The surface we are looking at belongs to ComK, a competence protein from Staphylococcus. Along it runs a helix bearing a tryptophan, lysines and several greasy side chains. On one side lie strands with exposed backbone, and on the other a leucine-rich corner with a histidine loop. Our binder, 63 residues long, lays two helices across all of this.

Here is the target: MYSLNNHTLLYFKTAESLTYALKVQYTTFSIYSTLSLQRFIQVLLKEHHKHLSTQIALSSELLHIGQYIPIFVSPQLIICPLYAKRSTEQIYINMVQVIGMHSFRRQTHIIFSNYHQITVNAPITFCAKKWKECMLLSQLLMHSI

And here is the starting binder: MKTWKQLLEKGDKRFNPLLAEYKASKGEQGKPSLDDFKAFIKAVQKLFAEVVAEYRRQQAAAQ

The predicted pose of the binder on its target:
């Protein structure tokens, strides 16, 4: 029997729902949540004894970026927004779990470790750049912070 | 001695050709395969591990 403890966060996004704010996707299941994006991120960080403003400032400084800022939660959980902060639709990708990307027109198909796929409205060059930024954060932060 | 910003810029210059090579891969149906992406991942990880190691070595030497 397979291990029941292999549920890993893949992504979370704005839900298409008047009742729920978020759709949260794990390797083995998905849920809908009433938490806002910011609250959900704060819950993830609190479980790892971290704070949102601290992690934003840290990533921004290390990567020399001011927008689309990846958030280091743990070596296994590095979440990155792909849409502008002002967009009505939001998605955060756990870049640690990405094993493939395909370009399709002006969109990108992202493939996760369990072969689940999603399509994001961002070009592959941008998605790959954000993945590289998350990998760099992992190498800088995994042993010292 | 180089600044962290200079090391990152050097790494990004080396990243761009790797991405272009991946995007040009013709695995199946004229597009990159999952194995092509795995190779791309390994190359990028190695590149930026070298950048980080150089930075840490320079910091240690300055202390």
């Amino acid at each position: 029997m397979y291990s029941l403890n292999n549920h890993t966060l893949l992504y979370f996004k704005t839900a298409e729902s008047l009742t729920y704010a978020l759709k949260v996707q794990y390797t083995t299941f998905s849920i809908y949540s009433t938490l806002s994006l910011q609250r959900f991120i704060q819950v993830l960080l609190k479980e790892h004894h971290k704070h949102l403003s601290t992690q934003i400032a840290l990533s921004s400084e290390l990567l020399h970026i001011g927008q689309y800022i990846p958030i280091f939660v743990s070596p296994q959980l590095i979440i990155c927004p792909l849409y502008a902060k002002r967009s009505t639709e939001q998605i955060y990708i756990n870049m640690v779990q990405v094993i493939g990307m395909h370009s399709f027109r002006r969109q990108t198909h992202i493939i996760f470790s369990n072969y689940h796929q999603i399509t994001v409205n961002a070009p592959i060059t941008f998605c790959a750049k954000k993945w590289k930024e998350c990998m760099l954060l992992s190498q800088l932060l995994m042993h010292s912070i | 001695m180089k600044t962290w910003k200079q090391l990152l810029e050097k790494g990004d210059k080396r990243f761009n050709p790797l991405l272009a090579e991946y995007k040009a891969s013709k695995g199946e149906q004229g597009k990159p395969s999952l194995d092509d992406f795995k190779a791309f991942i390994k190359a990028v990880q190695k590149l930026f591990a070298e950048v980080v190691a150089e930075y840490r070595r320079q910091q240690a030497a300055a202390q």

Every structure and binding effect we discuss is computed, and none is measured. Each variant is built on the best design so far, which we call the parent sequence.

## Variant 1: position 31

In terms of predicted binding, histidine in place of Lys31 is a large improvement over the starting binder. The lysine, in the binder's loop, has no lasting partner. The histidine rests against the target's His102, while binder residues Phe37 and Phe40 both gain contact with the target's Trp131. Perhaps anchoring the loop helps seat the second helix. We carry this edit forward.

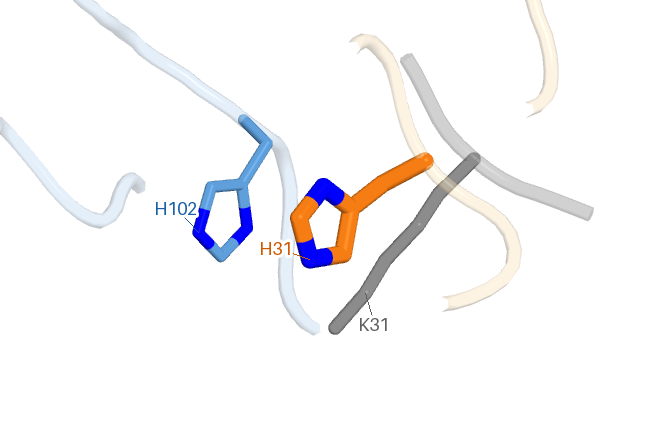
Histidine in place of Lys31 beside target His102, with the old side chain gray, the new one orange and the target blue. Throughout, dashed lines are the polar contacts of just the one model drawn; only those that persist from model to model count as bonds in the text.

## Variant 2: positions 15, 37 and 48

With tyrosine in place of Phe15, histidine in place of Phe37 and tyrosine in place of Phe48, binding is expected to fall. On the target, Tyr15 trades Lys129 for a hydrogen bond to the Ala128 backbone, His37 loses Val98 and Trp131, and Tyr48 adds Met135. All three rings become more polar and may be costlier to bury, but we cannot single one out.

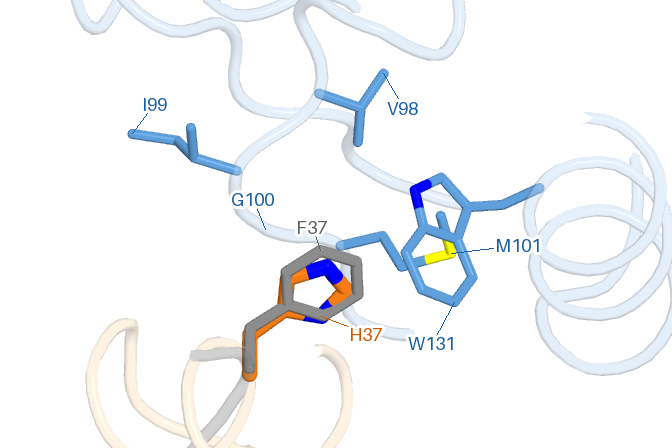
Histidine in place of Phe37, with target Val98 through Met101 and Trp131.

## Variant 3: position 40

The model suggests that glutamate in place of Phe40 leaves affinity far lower than before. The parent's ring, on the second helix, leans against the target's Trp131, whereas the variant cannot be placed reliably. A charge is probably a poor substitute beside that aromatic surface.

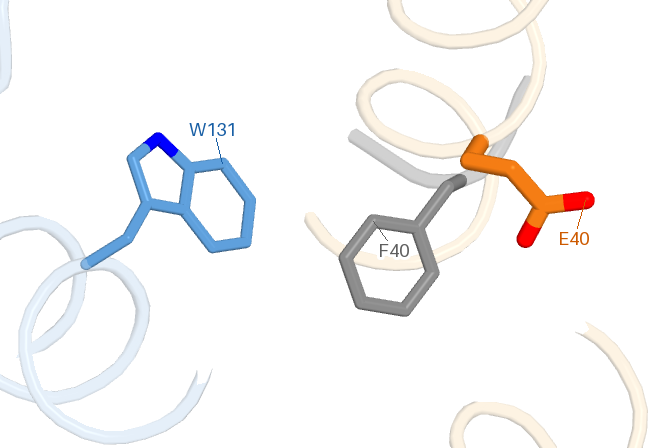
Glutamate in place of Phe40 near target Trp131, with the variant laid onto the parent's pose.

## Variant 4: position 37

On this prediction, leucine in place of Phe37 would make binding much weaker. Phe37 spans from the target's Val98 through Met101 across to Trp131, and with leucine no trustworthy arrangement emerges. Leucine is hydrophobic too, so the ring's size and flatness seem to matter.

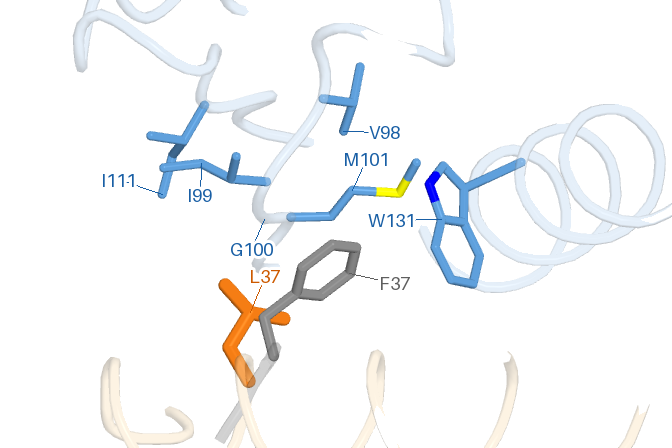
Leucine in place of Phe37, with target Val98 through Met101, Ile111 and Trp131.

## Variant 5: positions 4, 15 and 41

For modelled binding, isoleucine in place of Trp4, aspartate in place of Phe15 and tryptophan in place of Ile41 are together a long step backward. In the parent, Trp4 hydrogen-bonds to the target's Leu62 backbone and covers its Leu136 and Leu140. Phe15 lies along target lysines 129 and 132, and Ile41 meets target Trp131. The variant's placement is too uncertain to read contacts from, and the three effects cannot be separated.

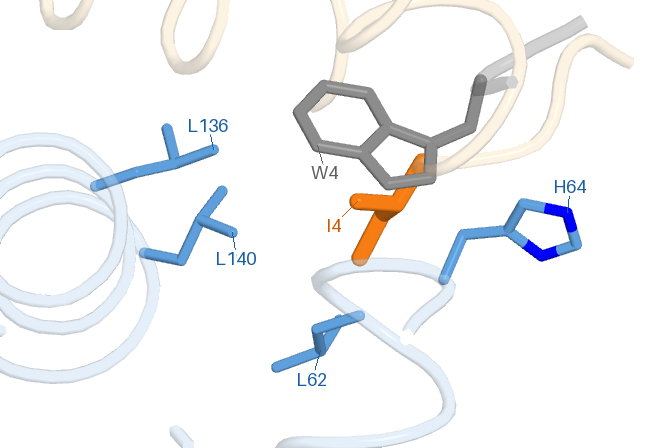
Isoleucine in place of Trp4, with target Leu62, His64, Leu136 and Leu140.

## Variant 6: position 12

With glutamate in place of Asp12, predicted binding is roughly maintained. Either acid forms a salt bridge from the first helix to the target's Lys132, so the extra length appears tolerated. Notice that the hydrogen bond from the binder's Ala49 backbone to target Gln139 disappears at no evident cost. The parent sequence keeps aspartate.

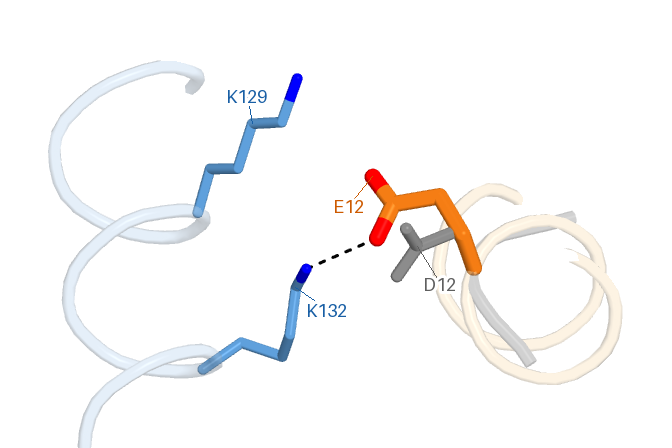
Glutamate in place of Asp12, with target Lys129 and Lys132.

## Variant 7: position 8

The model suggests that valine in place of Leu8 leaves affinity much lower. Leucine reaches the target's Leu63, while valine meets its Leu136 instead. Shorter reach may be the problem, along with valine's poorer fit to a helical backbone.

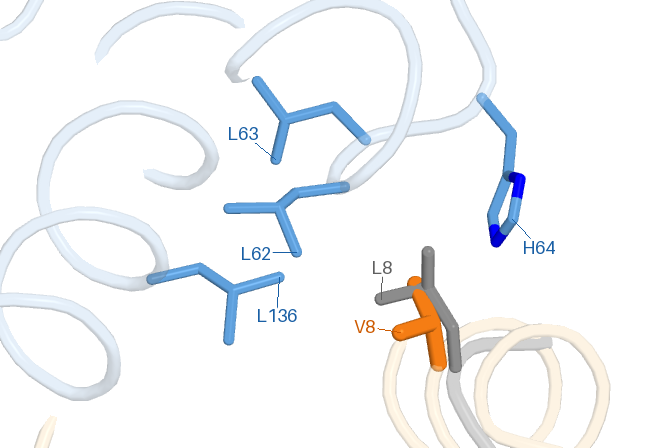
Valine in place of Leu8, with target Leu62, Leu63, His64 and Leu136.

## Variant 8: positions 37 and 56

On this prediction, methionine in place of Phe37 and lysine in place of Arg56 would weaken binding. Of the ring's target partners, methionine keeps only Gly100, turning toward His102 and Ile111. Binder position 56 merely grazes the target either way, so the missing ring is the likelier cause, though it is not isolated here.

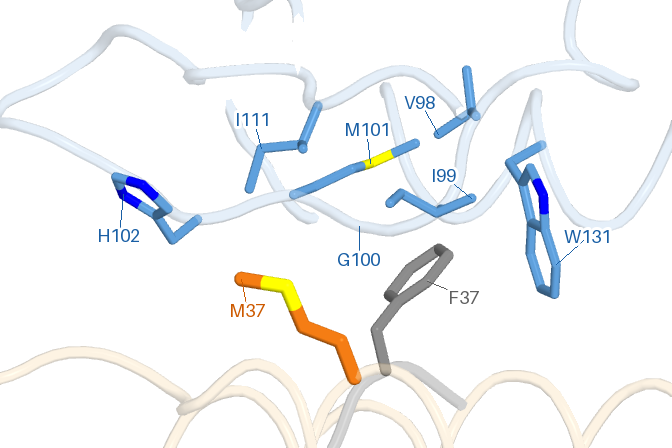
Methionine in place of Phe37, with target Val98 through His102, Ile111 and Trp131.

## Variant 9: positions 34 and 48

In terms of computed binding, serine in place of Leu34 with tyrosine in place of Phe48 is a step backward. Leu34 sits on the target's Ile99, Ile111 and Tyr115, a hydrophobic patch that small, polar serine fails to hold. Tyr48 retains target Lys132 and Leu136. The contacts point toward serine, but the added tyrosine hydroxyl could also cost something.

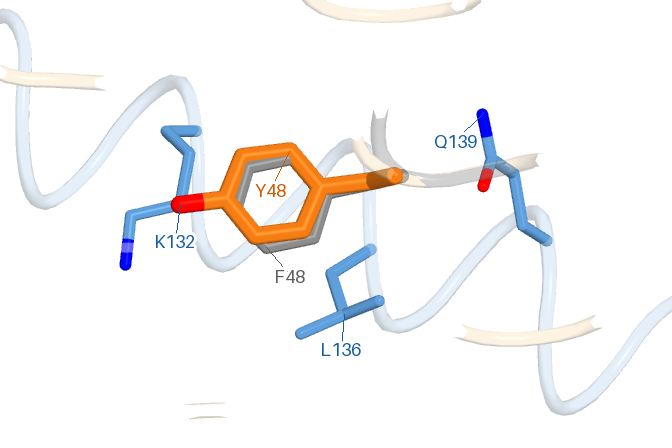
Tyrosine in place of Phe48, with target Lys132, Leu136 and Gln139.

## Variant 10: positions 15, 34 and 48

With leucine in place of Phe15, alanine in place of Leu34 and lysine in place of Phe48, expected binding is sharply reduced. The binder adopts a different pose: Leu15 now meets target Asn6, His7 and Phe29, Ala34 meets target Leu35, and Lys48 meets target His7. Presumably too little hydrophobic surface remains to favor the original site.

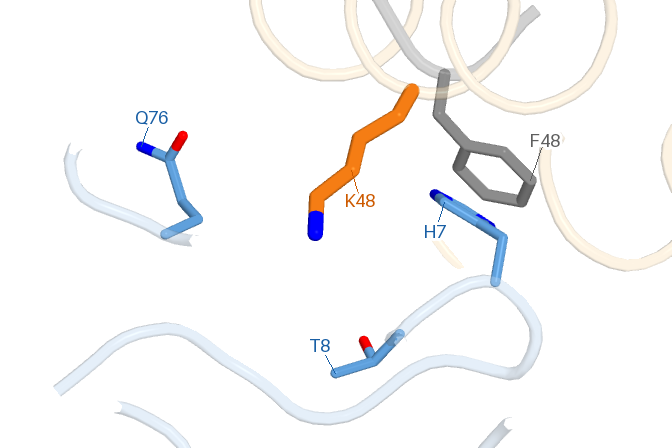
Lysine in place of Phe48 near target His7, Thr8 and Gln76, with the old binder laid onto the new pose.

## Variant 11: positions 32 and 49

The model suggests that tyrosine in place of both Pro32 and Ala49 leaves affinity lower than before. Tyr32 settles against the target's His102, which proline only brushes, but the binder's His31 loses that same partner. Tyr49 lies against target Gln139 without alanine's backbone hydrogen bond, and binder Phe37 loses target Trp131. The new rings seem to displace existing contacts.

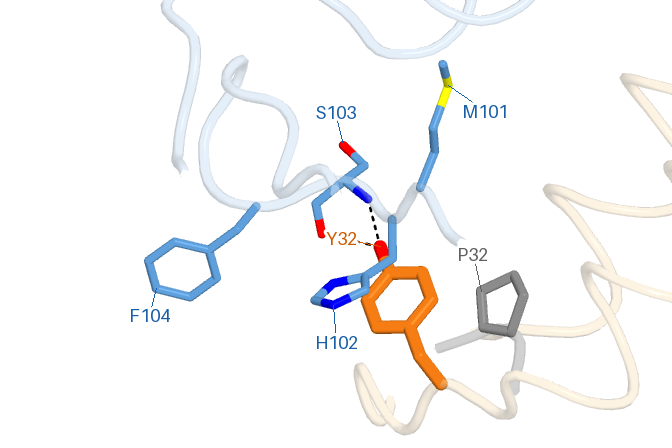
Tyrosine in place of Pro32, with target Met101 through Phe104.

## Variant 12: positions 15 and 48

On this prediction, leucine in place of Phe15 and glutamine in place of Phe48 would make binding far weaker. Leu15 keeps the target's Lys132 but loses its Lys129. Gln48 actually adds target Met135 and a hydrogen bond to the Lys132 backbone. Those gains may not repay losing the ring at 15, burying an amide at 48, or both.

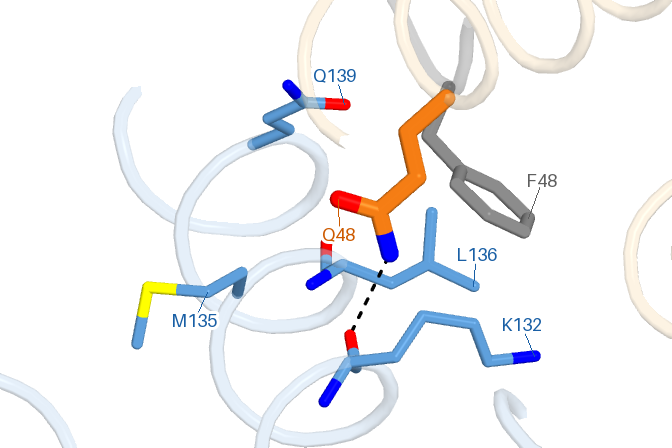
Glutamine in place of Phe48, with target Lys132, Met135, Leu136 and Gln139.

## Variant 13: position 5

For predicted binding, histidine in place of Lys5 is a large step backward. Both side chains touch the target's His64, so the local contact does not explain it. Farther off, binder Phe37 loses target Trp131, and binder Gln45 and Ala49 lose their backbone hydrogen bonds to target Gln139, hinting at a wider shift.

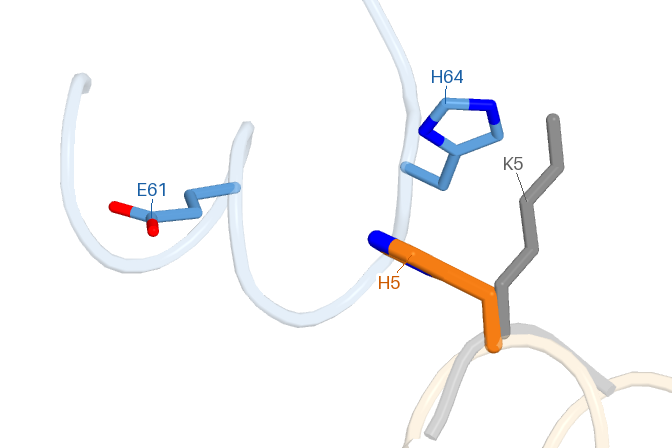
Histidine in place of Lys5, with target Glu61 and His64.

## Variant 14: positions 12 and 37

With tyrosine in place of both Asp12 and Phe37, modelled binding is greatly reduced. Tyr12 touches the target's Lys132 but cannot form the salt bridge. Tyr37 loses target Met101 and swaps packing against Trp131 for a hydrogen bond. The binder's backbone bonds to target Gln139 also go. The lost charge, the added hydroxyl at 37, or both could be responsible.

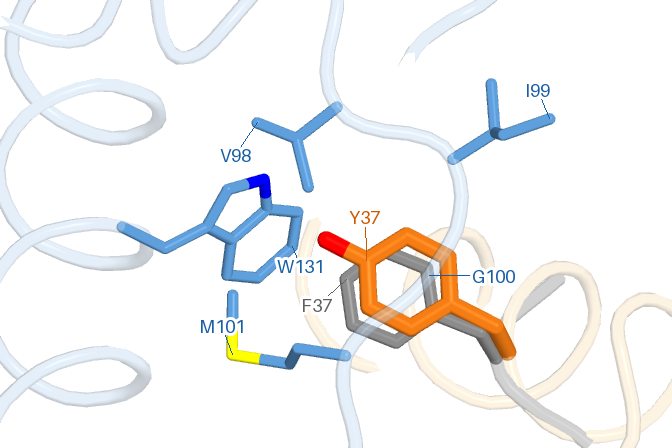
Tyrosine in place of Phe37, with target Val98 through Met101 and Trp131.

## Variant 15: position 23

The model suggests that phenylalanine in place of Lys23 leaves affinity far lower. This first-helix lysine lies against the target's Ile124 and hydrogen-bonds to its Thr125. The ring touches both but cannot make that bond, and binder Leu19 loses Thr125 too. This spot appears to want a polar tip.

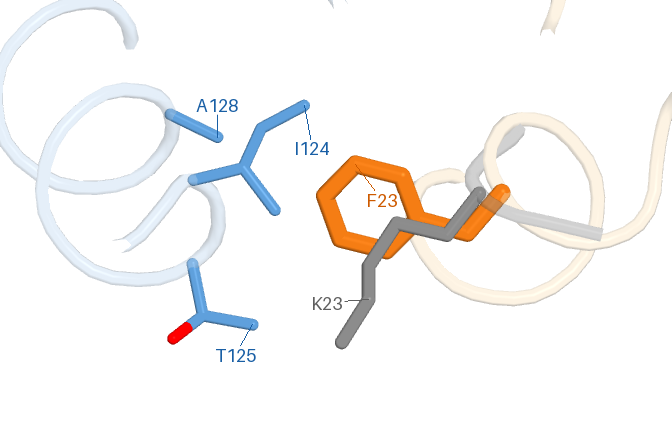
Phenylalanine in place of Lys23, with target Ile124, Thr125 and Ala128.

## Variant 16: positions 4, 40 and 45

On this prediction, methionine in place of Trp4, tyrosine in place of Phe40 and threonine in place of Gln45 would weaken binding greatly. Of tryptophan's target partners, Met4 keeps only Leu140. Tyr40 leaves target Trp131 and just skims Ala128, while binder Phe37 also loses Trp131. Thr45 preserves the backbone bond to target Gln139, so suspicion falls mainly on the other two edits.

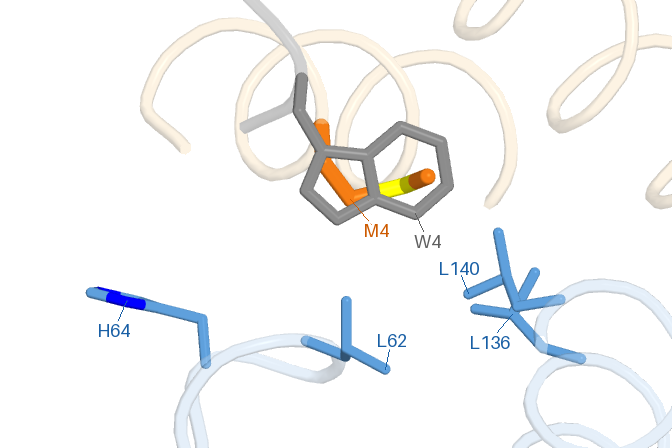
Methionine in place of Trp4, with target Leu62, His64, Leu136 and Leu140.

## Variant 17: positions 10 and 48

In terms of computed binding, glutamate in place of Lys10 with leucine in place of Phe48 is an improvement over the parent sequence. Position 10 has no regular target partner either way. Leu48 keeps target Lys132 and Leu136 and adds Met135, and binder Phe15 gains target Ala128. Tyrosine and glutamine can reach Met135 too, so any advantage of leucine may lie in doing so without a polar group. We cannot divide the credit, and both edits carry forward.

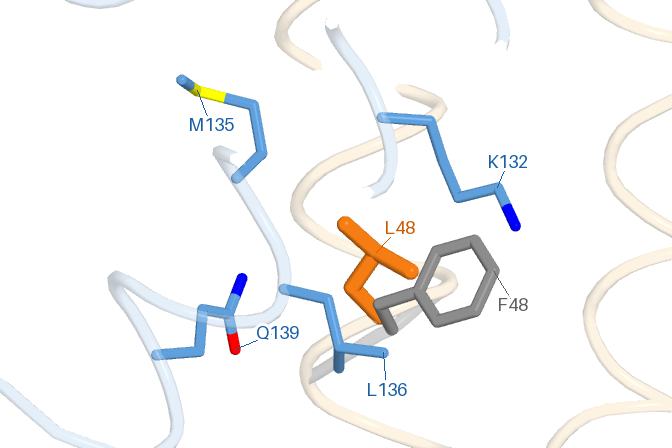
Leucine in place of Phe48, with target Lys132, Met135, Leu136 and Gln139.

## Variant 18: positions 34 and 37

With phenylalanine in place of Leu34 and leucine in place of Phe37, binding is expected to drop steeply. Phe34 lets go of the target's hydrophobic patch, and Leu37 holds only target Ile99 and Gly100. The binder's His31 and Phe40 lose their partners as well. The swap preserves composition, which suggests that each shape needs its own location.

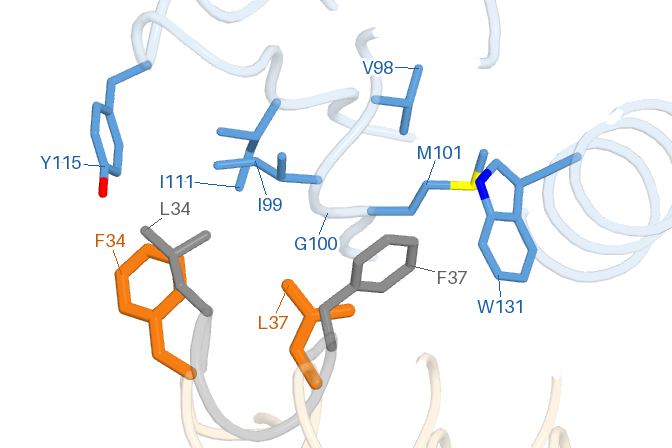
Leucine in place of Phe37 and phenylalanine in place of Leu34, with target Val98 through Met101, Ile111, Tyr115 and Trp131.

## Variant 19: positions 28, 41 and 55

The model suggests that proline in place of Glu28, asparagine in place of Ile41 and arginine in place of Tyr55 leave affinity higher than before. Pro28 makes no lasting target contact, though it may stiffen the loop. Asn41 meets target Trp131 as isoleucine does, and Arg55 newly brushes target Leu62 and Leu140. Binder Gln45 gains target Met135, while Phe37 loses target Met101. These contacts do not clearly explain the gain. All three edits stay.

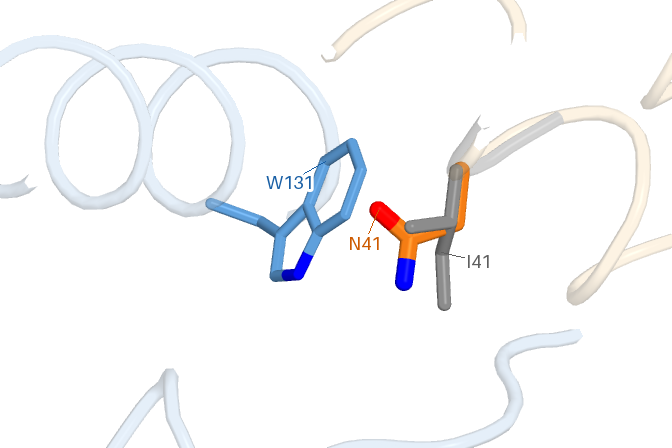
Asparagine in place of Ile41, beside target Trp131.

## What this surface asks for

The best design overall is variant 19, predicted to bind far better than the start. It carries Glu10, Pro28, His31, Asn41, Leu48 and Arg55.

Here is its sequence: MKTWKQLLEEGDKRFNPLLAEYKASKGPQGHPSLDDFKAFNKAVQKLLAEVVAERRRQQAAAQ

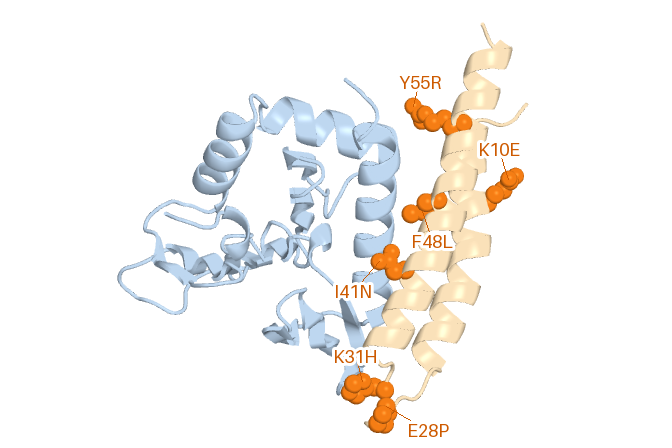
The whole final complex, with the target pale blue, the binder pale orange and side chains that differ from the start as orange spheres.

The predictions favor phenylalanines at binder positions 37 and 40 against the target's Trp131, with Phe37 also reaching the neighboring strand, and a histidine at 31 against target His102. From combined edits, and so less firmly, they favor leucines at binder positions 34 and 48 on the hydrophobic patches, tryptophan at 4 among the target's leucines, and phenylalanine at 15 along its lysines.

On the binder's first helix they also favor lysine at 5, leucine at 8, either acid at 12 facing target Lys132, and lysine at 23 hydrogen-bonding to target Thr125. Binder Tyr22 bonds to the target's Met101 backbone in both the starting and final designs, but no edit tests it.

They disfavor replacing Phe37, even with another hydrophobic residue, shortening Leu8, putting rings at 5 or 23, and bringing charged or polar groups into positions 15, 34, 37, 40 and 48.